The target is YdaS, a DNA-binding transcriptional regulator of the Cro superfamily from Pseudomonadota. Its site spans the N-terminal region, a central stretch of helices and loops, and part of the C-terminal loop. The binder is a nanobody of 121 residues, numbered sequentially along the chain. All structures and binding effects here are computational predictions, and none rests on experiment.

Target sequence: MRLKEYLDTLPRGERKRLAQKLGVSLSYLCQMASGVAHISPLRSVQIEKATSGVVPRQHTRADWRELWPELSELDSGTPVTQVKEEP

Starting nanobody: QVQLQESGGGVVGPGGSLRLACAFSGRTSSIYAMAWFRQTPGEERDFVAAINRRDGSTSYGDFVEGRFTITRDNAKNTVNLQMNFLKPEDTADYYCAAFAFDRGGGGTTYWGQGTQVTVSS

In silico complex, binder last:
Amino acid sequence: MRLKEYLDTLPRGERKRLAQKLGVSLSYLCQMASGVAHISPLRSVQIEKATSGVVPRQHTRADWRELWPELSELDSGTPVTQVKEEP
Amino acid sequence: QVQLQESGGGVVGPGGSLRLACAFSGRTSSIYAMAWFRQTPGEERDFVAAINRRDGSTSYGDFVEGRFTITRDNAKNTVNLQMNFLKPEDTADYYCAAFAFDRGGGGTTYWGQGTQVTVSS
């Protein structure tokens, strides 16, 4: 899910709590979600953790392949939890 | 294509419990997270709970207040929501969601059909 879509699913007041968890203002969180504010590599990871993977870092930055080349294998549809040798 | 089938909805009294289940099938290998959402008529879908498929980390909406537990079984391709101490405010359609990577590095969200939970006094 993209950050904007995720925020649109949060009940009132919970967007502010997510902003507090990330150490940003609610205004800044909304700017990141709309694409107005840049999302740093550190914040991309923090957003992924705070959302339990619902907003993965791949959906917060276009350059994620350059920053995290190891994640390109997940785009092939082979997640770690479903290994090919899984009996 | 990922198909989701929800079950376990129903009618309970206040303080009651329900266990929702969601089975997902089809091309499930690209799924990176699963979640539950809820919706009341005329409202947007509200986030309830999510679980990371890789590390099993969980997140909950604040309104859950420790009453719900999301769990998964990656081998069986299921995600469950144990709901305890239900309140009338929990009355909604509950939707299972699966989040998958597409081939371009973007994502697709698959939704179940919804299962009604009604908490009546």

In the starting model, the binder's framework residues F37 and F47 lie against the target's Y6, T9 and L10, and its D62 forms a salt bridge with target R17. CDR2 hydrogen-bonds to target A50 and S52. Binder Y32, F99 and F101 cover a largely nonpolar patch that includes target M1, V54 and P56. Every mutation is in the binder, and the starting design is the first running best.

## Mutant 1

Y32T + G106N is neutral by the calculation. In CDR1, Y32 hydrogen-bonds to the backbone of target M1 and rests against G53, V54, P56 and H59, while the shorter threonine only grazes G53. In CDR3, N106 loses the glycine's backbone hydrogen bond to target H59. New contacts from binder A33 to target G53 and binder W111 to target M1 may compensate. The running best is unchanged.

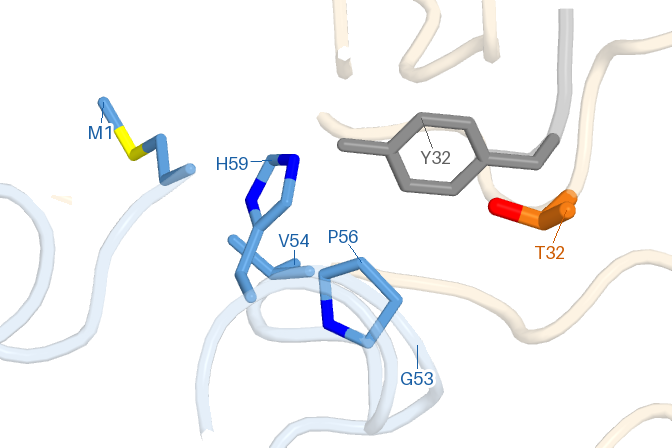
Y32T near target M1, G53, V54, P56 and H59, with the old side chain gray, the new one orange and target residues blue. Throughout, dashed lines are the polar contacts of just the one model drawn; the discussion ignores those that don't recur across predictions.

## Mutant 2

A50L + G106D is strongly disfavored by the calculation. Binder A50, in CDR2, lightly contacts target T51, S52 and V54, and G106 bonds to target H59. The mutant has no reliable placement on the target. Leucine may crowd a space that suits alanine, but its effect cannot be separated from the aspartate's.

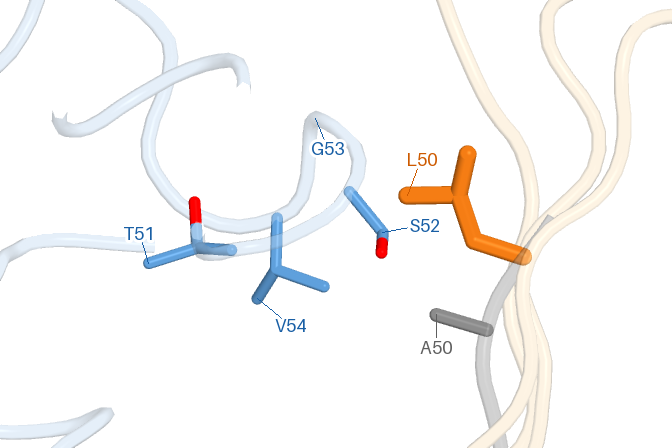
A50L beside target T51, S52, G53 and V54.

## Mutant 3

A33L + F101I gives a large predicted loss. Binder A33 sits at the edge of contact with target S52, G53 and V54, and F101 lies against target P56, Q58 and L74. No dependable complex emerges. Extra bulk in CDR1 or loss of the flat ring in CDR3 could be responsible.

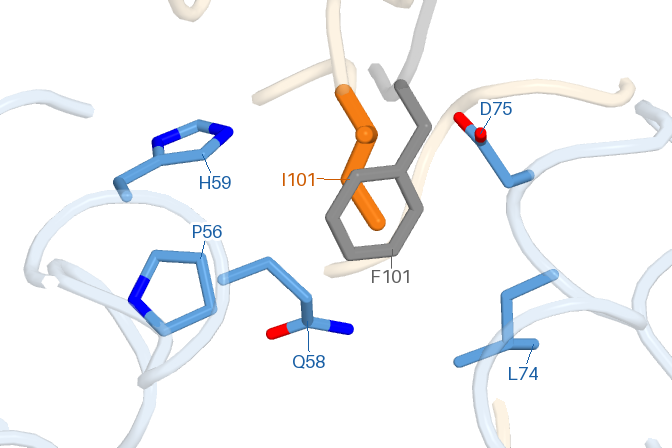
F101I with target P56, Q58, H59, L74 and D75.

## Mutant 4

S29V + Y32I + A33G + A50H is far inferior by the score. The mutations remove the hydroxyl through which binder S29 can bond to the backbone of target G77, take away the Y32 ring, and alter both alanines facing target S52 and V54. The binding mode becomes uncertain, and no single cause stands out.

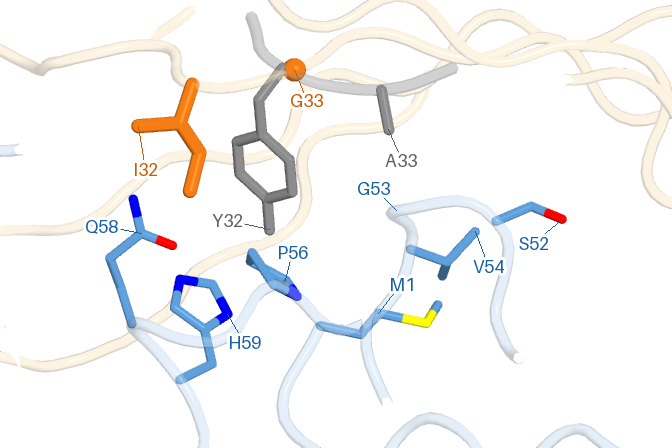
Y32I and A33G facing target M1, G53, V54, P56 and H59.

## Mutant 5

Y32E + R53K + R54Q + G106P is predicted to destabilize the complex severely. Binder R53 and R54 have little contact to lose. Glutamate, however, brings charge to the patch around target V54 and P56, and proline constrains the CDR3 backbone that bonds to target H59. Either might explain why the model finds no convincing arrangement.

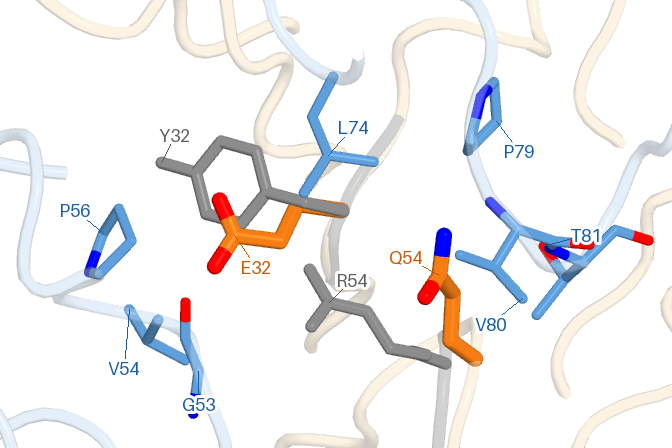
Y32E and R54Q, laid onto the earlier design's pose, near target V54, P56, L74 and V80.

## Mutant 6

For S59E + R103D, the predicted loss is large. Binder S59 hydrogen-bonds to the backbone of target A50 and to target S52, a snug role for which glutamate seems ill suited. Binder R103 skims target R65, D75 and S76, so reversing its charge could also matter. The mutant's position is unresolved.

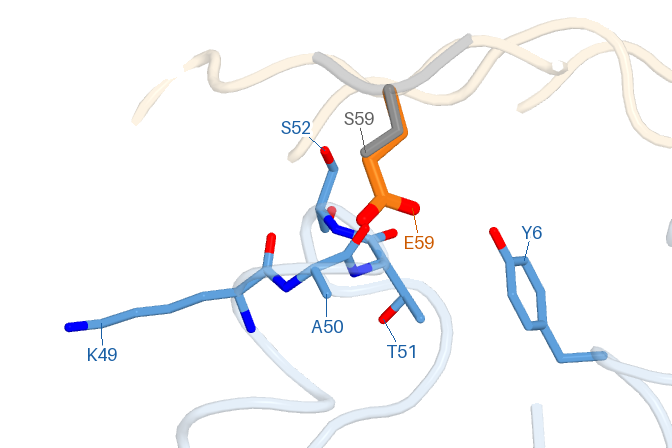
S59E, laid onto the earlier design's pose, beside target A50, T51 and S52.

## Mutant 7

T28Y + Y32I + F101L + G105E is disfavored by the calculation. Binder T28 has no stable contact, and G105 only brushes the region around target H59 and R65. Both aromatic rings flanking target P56 become aliphatic, which may cost packing, though the modelled complex is too uncertain to show it.

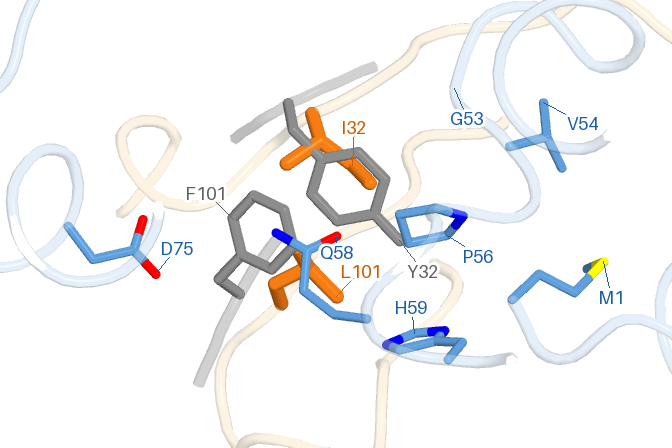
F101L and Y32I around target V54, P56, Q58 and H59.

## Mutant 8

R53L + G106H + G107R + T109V scores as far inferior. Binder R53 and T109 make no lasting contact, while the two glycines lie by target H59. Large side chains on adjacent glycine positions could reshape CDR3, but there is no trustworthy pose against which to check this.

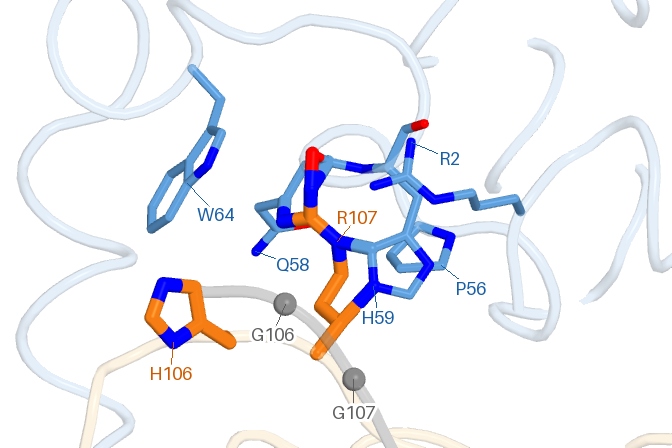
G107R and G106H near target R2, Q58, H59 and W64.

## Mutant 9

T28S + S29Y brings no clear predicted gain or loss. Binder Y29 trades the serine's hydrogen bond to the backbone of target G77 for packing along G77, T78 and P79, and S28 comes just within reach of the same loop. The exchange appears even, and the starting design remains the running best.

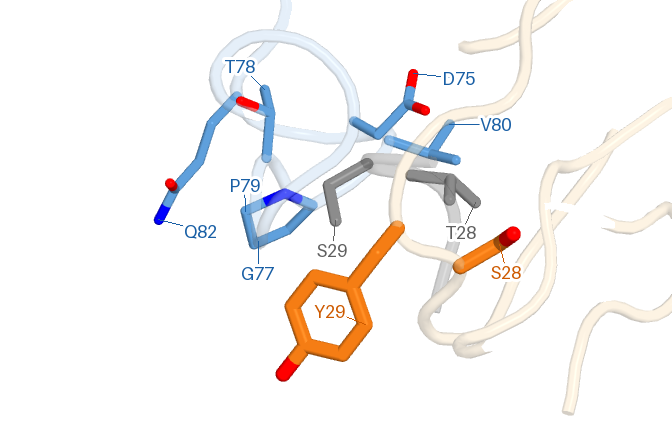
S29Y and T28S along target G77, T78, P79 and V80.

## Mutant 10

S59T + G106H is favored by the calculation. Binder T59 keeps the serine's hydrogen bonds to target A50 and S52, and its added methyl may steady that geometry. H106 gives up the backbone bond to target H59. Binder A33 gains contact with target G53, while Y32 loses target V54 and H59. These contacts do not readily explain the gain. Both mutations enter the running best.

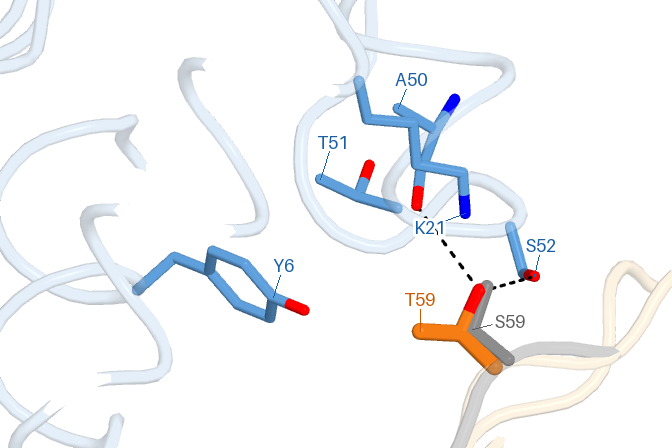
S59T with target Y6, A50, T51 and S52.

## Mutant 11

R27S + N52F is predicted to destabilize the complex greatly. Binder R27 is only marginally in contact with target D75, but binder N52 lies against target S52 and shares a backbone hydrogen bond with it. A phenyl ring may not fit so close an approach. The mutant cannot be placed with confidence.

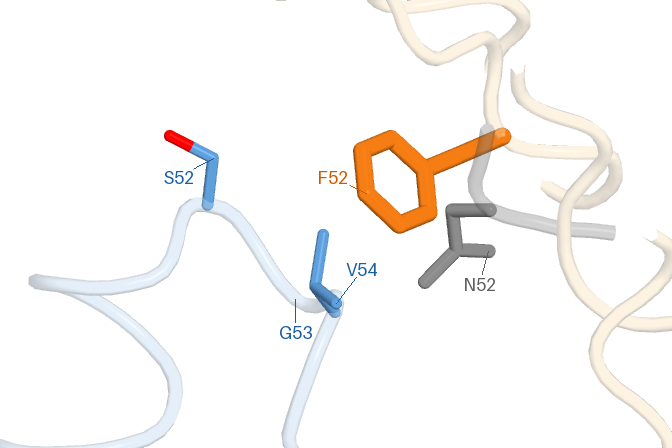
N52F next to target S52, G53 and V54.

## Mutant 12

G104S + H106D is about level with the running best by the score. Binder S104 keeps the backbone hydrogen bond to target R65, and D106 replaces a faint contact with target H59 by a salt bridge to target R2. Aspartate is therefore tolerated here in this background. Neither mutation is carried forward.

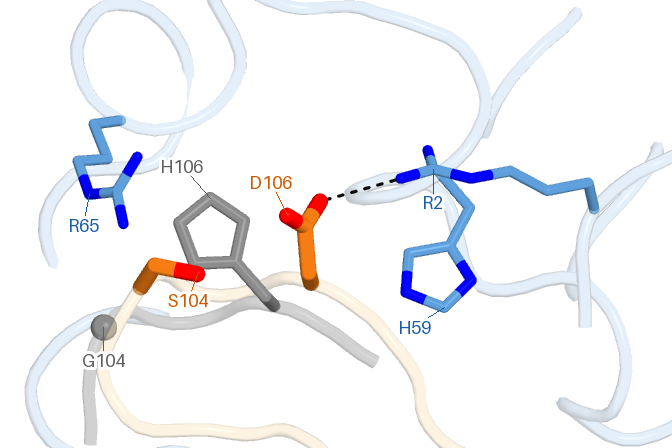
G104S and H106D with target R2, H59 and R65.

## Mutant 13

With T28I + T58I + T59S + G107E comes a large predicted loss and no well-defined complex. Binder position 59 merely returns to serine, which made the same bonds as threonine. More plausible causes are isoleucine at 58, beside target S52, and glutamate at 107, where the glycine backbone now bonds to target H59. Neither is tested alone.

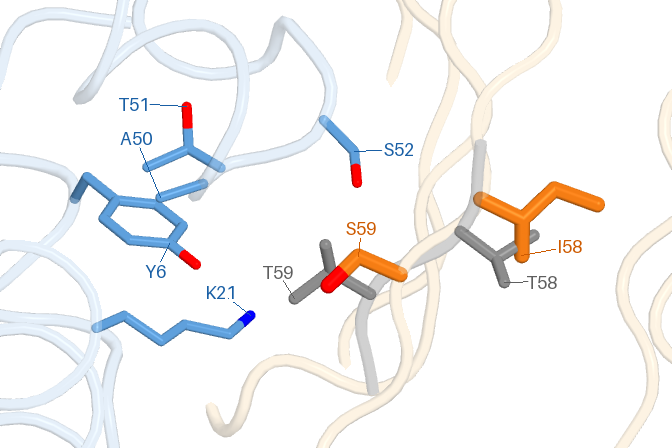
T59S and T58I near target A50, T51 and S52.

## Mutant 14

I51Y + F99Y is heavily disfavored by the calculation. Binder F99, in CDR3, rests on target M1 and V54, nonpolar side chains that offer little to a hydroxyl. Binder I51 scarcely meets target S52, but tyrosine there might distort CDR2. The pose is too doubtful to distinguish these explanations.

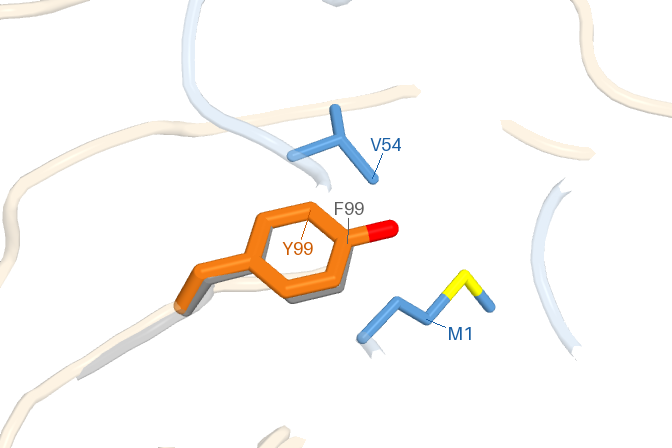
F99Y, laid onto the earlier design's pose, by target M1 and V54.

## Mutant 15

S30L + D102M leaves the predicted stability essentially unchanged. Binder L30 loses the serine's slight contact with target L74, and M102 stays at the fringe of target D75. Neither hydrophobic side chain finds a surface to bury against, which fits the flat result. The running best stays as it is.

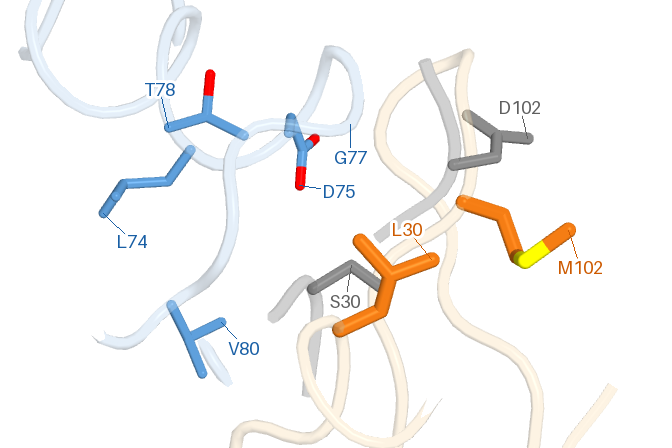
S30L and D102M near target L74, D75 and G77.

## Mutant 16

N52S + G107Y is predicted to stabilize the complex, and the pose shifts. Binder S52 still lies against target S52, though without the backbone hydrogen bond. In place of the glycine's backbone bond to target H59, Y107 sets its ring against that histidine and hydrogen-bonds to the backbone of target M1. This mix of packing and polar contact may supply the gain, but the smaller residue at 52 could contribute. The pair joins the running best.

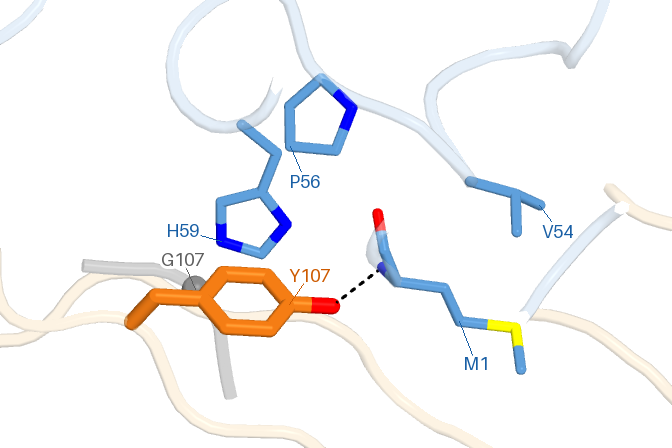
G107Y with target M1, V54, P56 and H59.

## Mutant 17

A35T + R53G + F101Y + G104R is far inferior by the score. Binder Y101 leaves target P56 and Q58 to hydrogen-bond with H59, and R104 loses the backbone bond to target R65, possibly through charge repulsion. T35 just reaches target V54, binder G53 makes no stable contact, and binder A33 loses target G53. The new hydrogen bonds, including one from Y32 to target M1, apparently do not repay these losses.

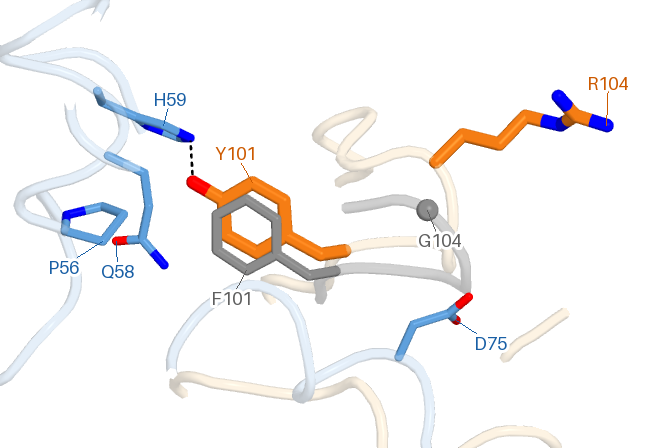
F101Y and G104R near target P56, Q58, H59 and D75.

## Mutant 18

S52R + F101R produces a large predicted loss, with the nanobody in a different pose. Binder R52 moves from target S52 to T9. R101 abandons target P56 and Q58 for a salt bridge with E14, close to the like charge of R17. The long, charged side chains seem incompatible with the earlier arrangement, though either could drive the move.

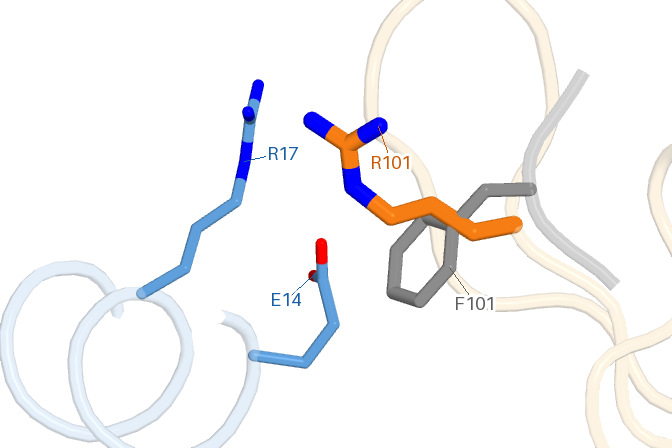
F101R by target E14 and R17, with the old binder laid onto the new pose.

## Mutant 19

T28N + R53W + F99I + H106D is strongly favored by the calculation, with a shift in pose. Binder I99 keeps target V54 and adds P56, suggesting that a branched aliphatic side chain fits this patch. D106 forms a salt bridge with target R65, where histidine had no steady partner. N28 and W53 only graze target L74 and T78, respectively.

Binder Y32 leaves target G53 and hydrogen-bonds to E48 and Q58, while T59 loses its bond to target A50 and F101 leaves target P56. Aspartate at 106 gave no gain in mutant 12, so any benefit may depend on its surroundings. All four mutations are kept, and the credit cannot be divided among them.

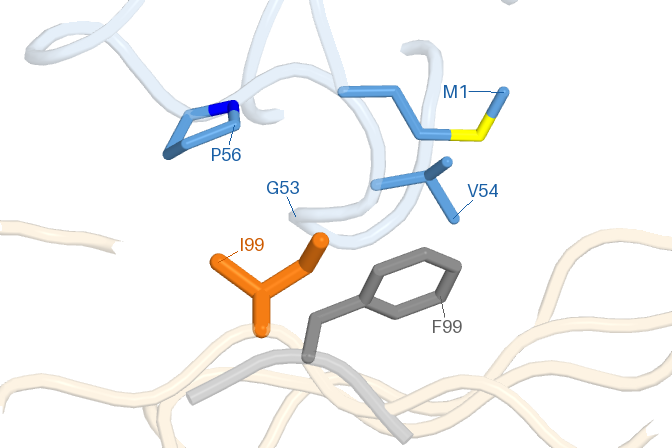
F99I against target M1, G53, V54 and P56.

## What the target wants

The best design overall is mutant 19, which carries T28N + N52S + R53W + S59T + F99I + G106D + G107Y relative to the start. It is far superior by the score, and its predicted interface is confident.

Final nanobody: QVQLQESGGGVVGPGGSLRLACAFSGRNSSIYAMAWFRQTPGEERDFVAAISWRDGSTTYGDFVEGRFTITRDNAKNTVNLQMNFLKPEDTADYYCAAIAFDRGGDYTTYWGQGTQVTVSS

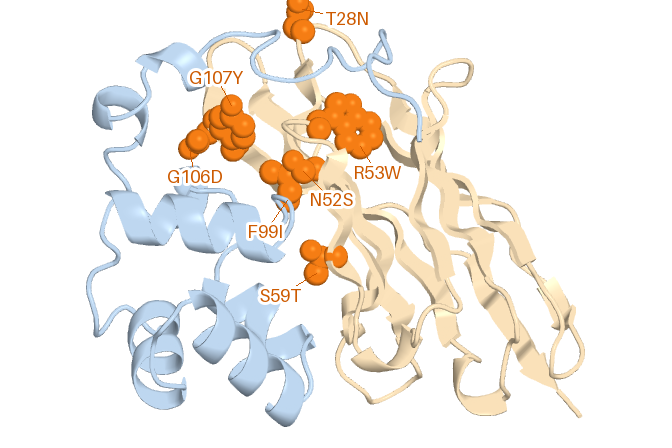
The final complex, with the target pale blue, the binder pale orange and side chains that differ from the start as orange spheres.

The predictions favor nonpolar packing bordered by polar contacts. Binder I99 covers target V54 and P56, and framework F37, F47 and W111 cover the region of target M1, Y6, T9 and L10. Tyrosines serve both roles: binder Y32 bonds to target E48 and Q58, and Y107 lies against target Q58, H59, W64 and L71 while bonding to H59, L71 and S76. Small polar residues at binder 52, 57 and 59 suit the close hydrogen bonding around target S52. Salt bridges join binder D106 to target R65, binder D62 to target R17, and binder R54 to target E48.

The predictions argue against bulk at binder 33, 50 and 52, glutamate at 59, a polar group at 99, and replacing F101. Those mutations were all made in combination, so each warning is an inference. Changes at binder 29, 30 and 102 can be tolerated, but show no predicted benefit.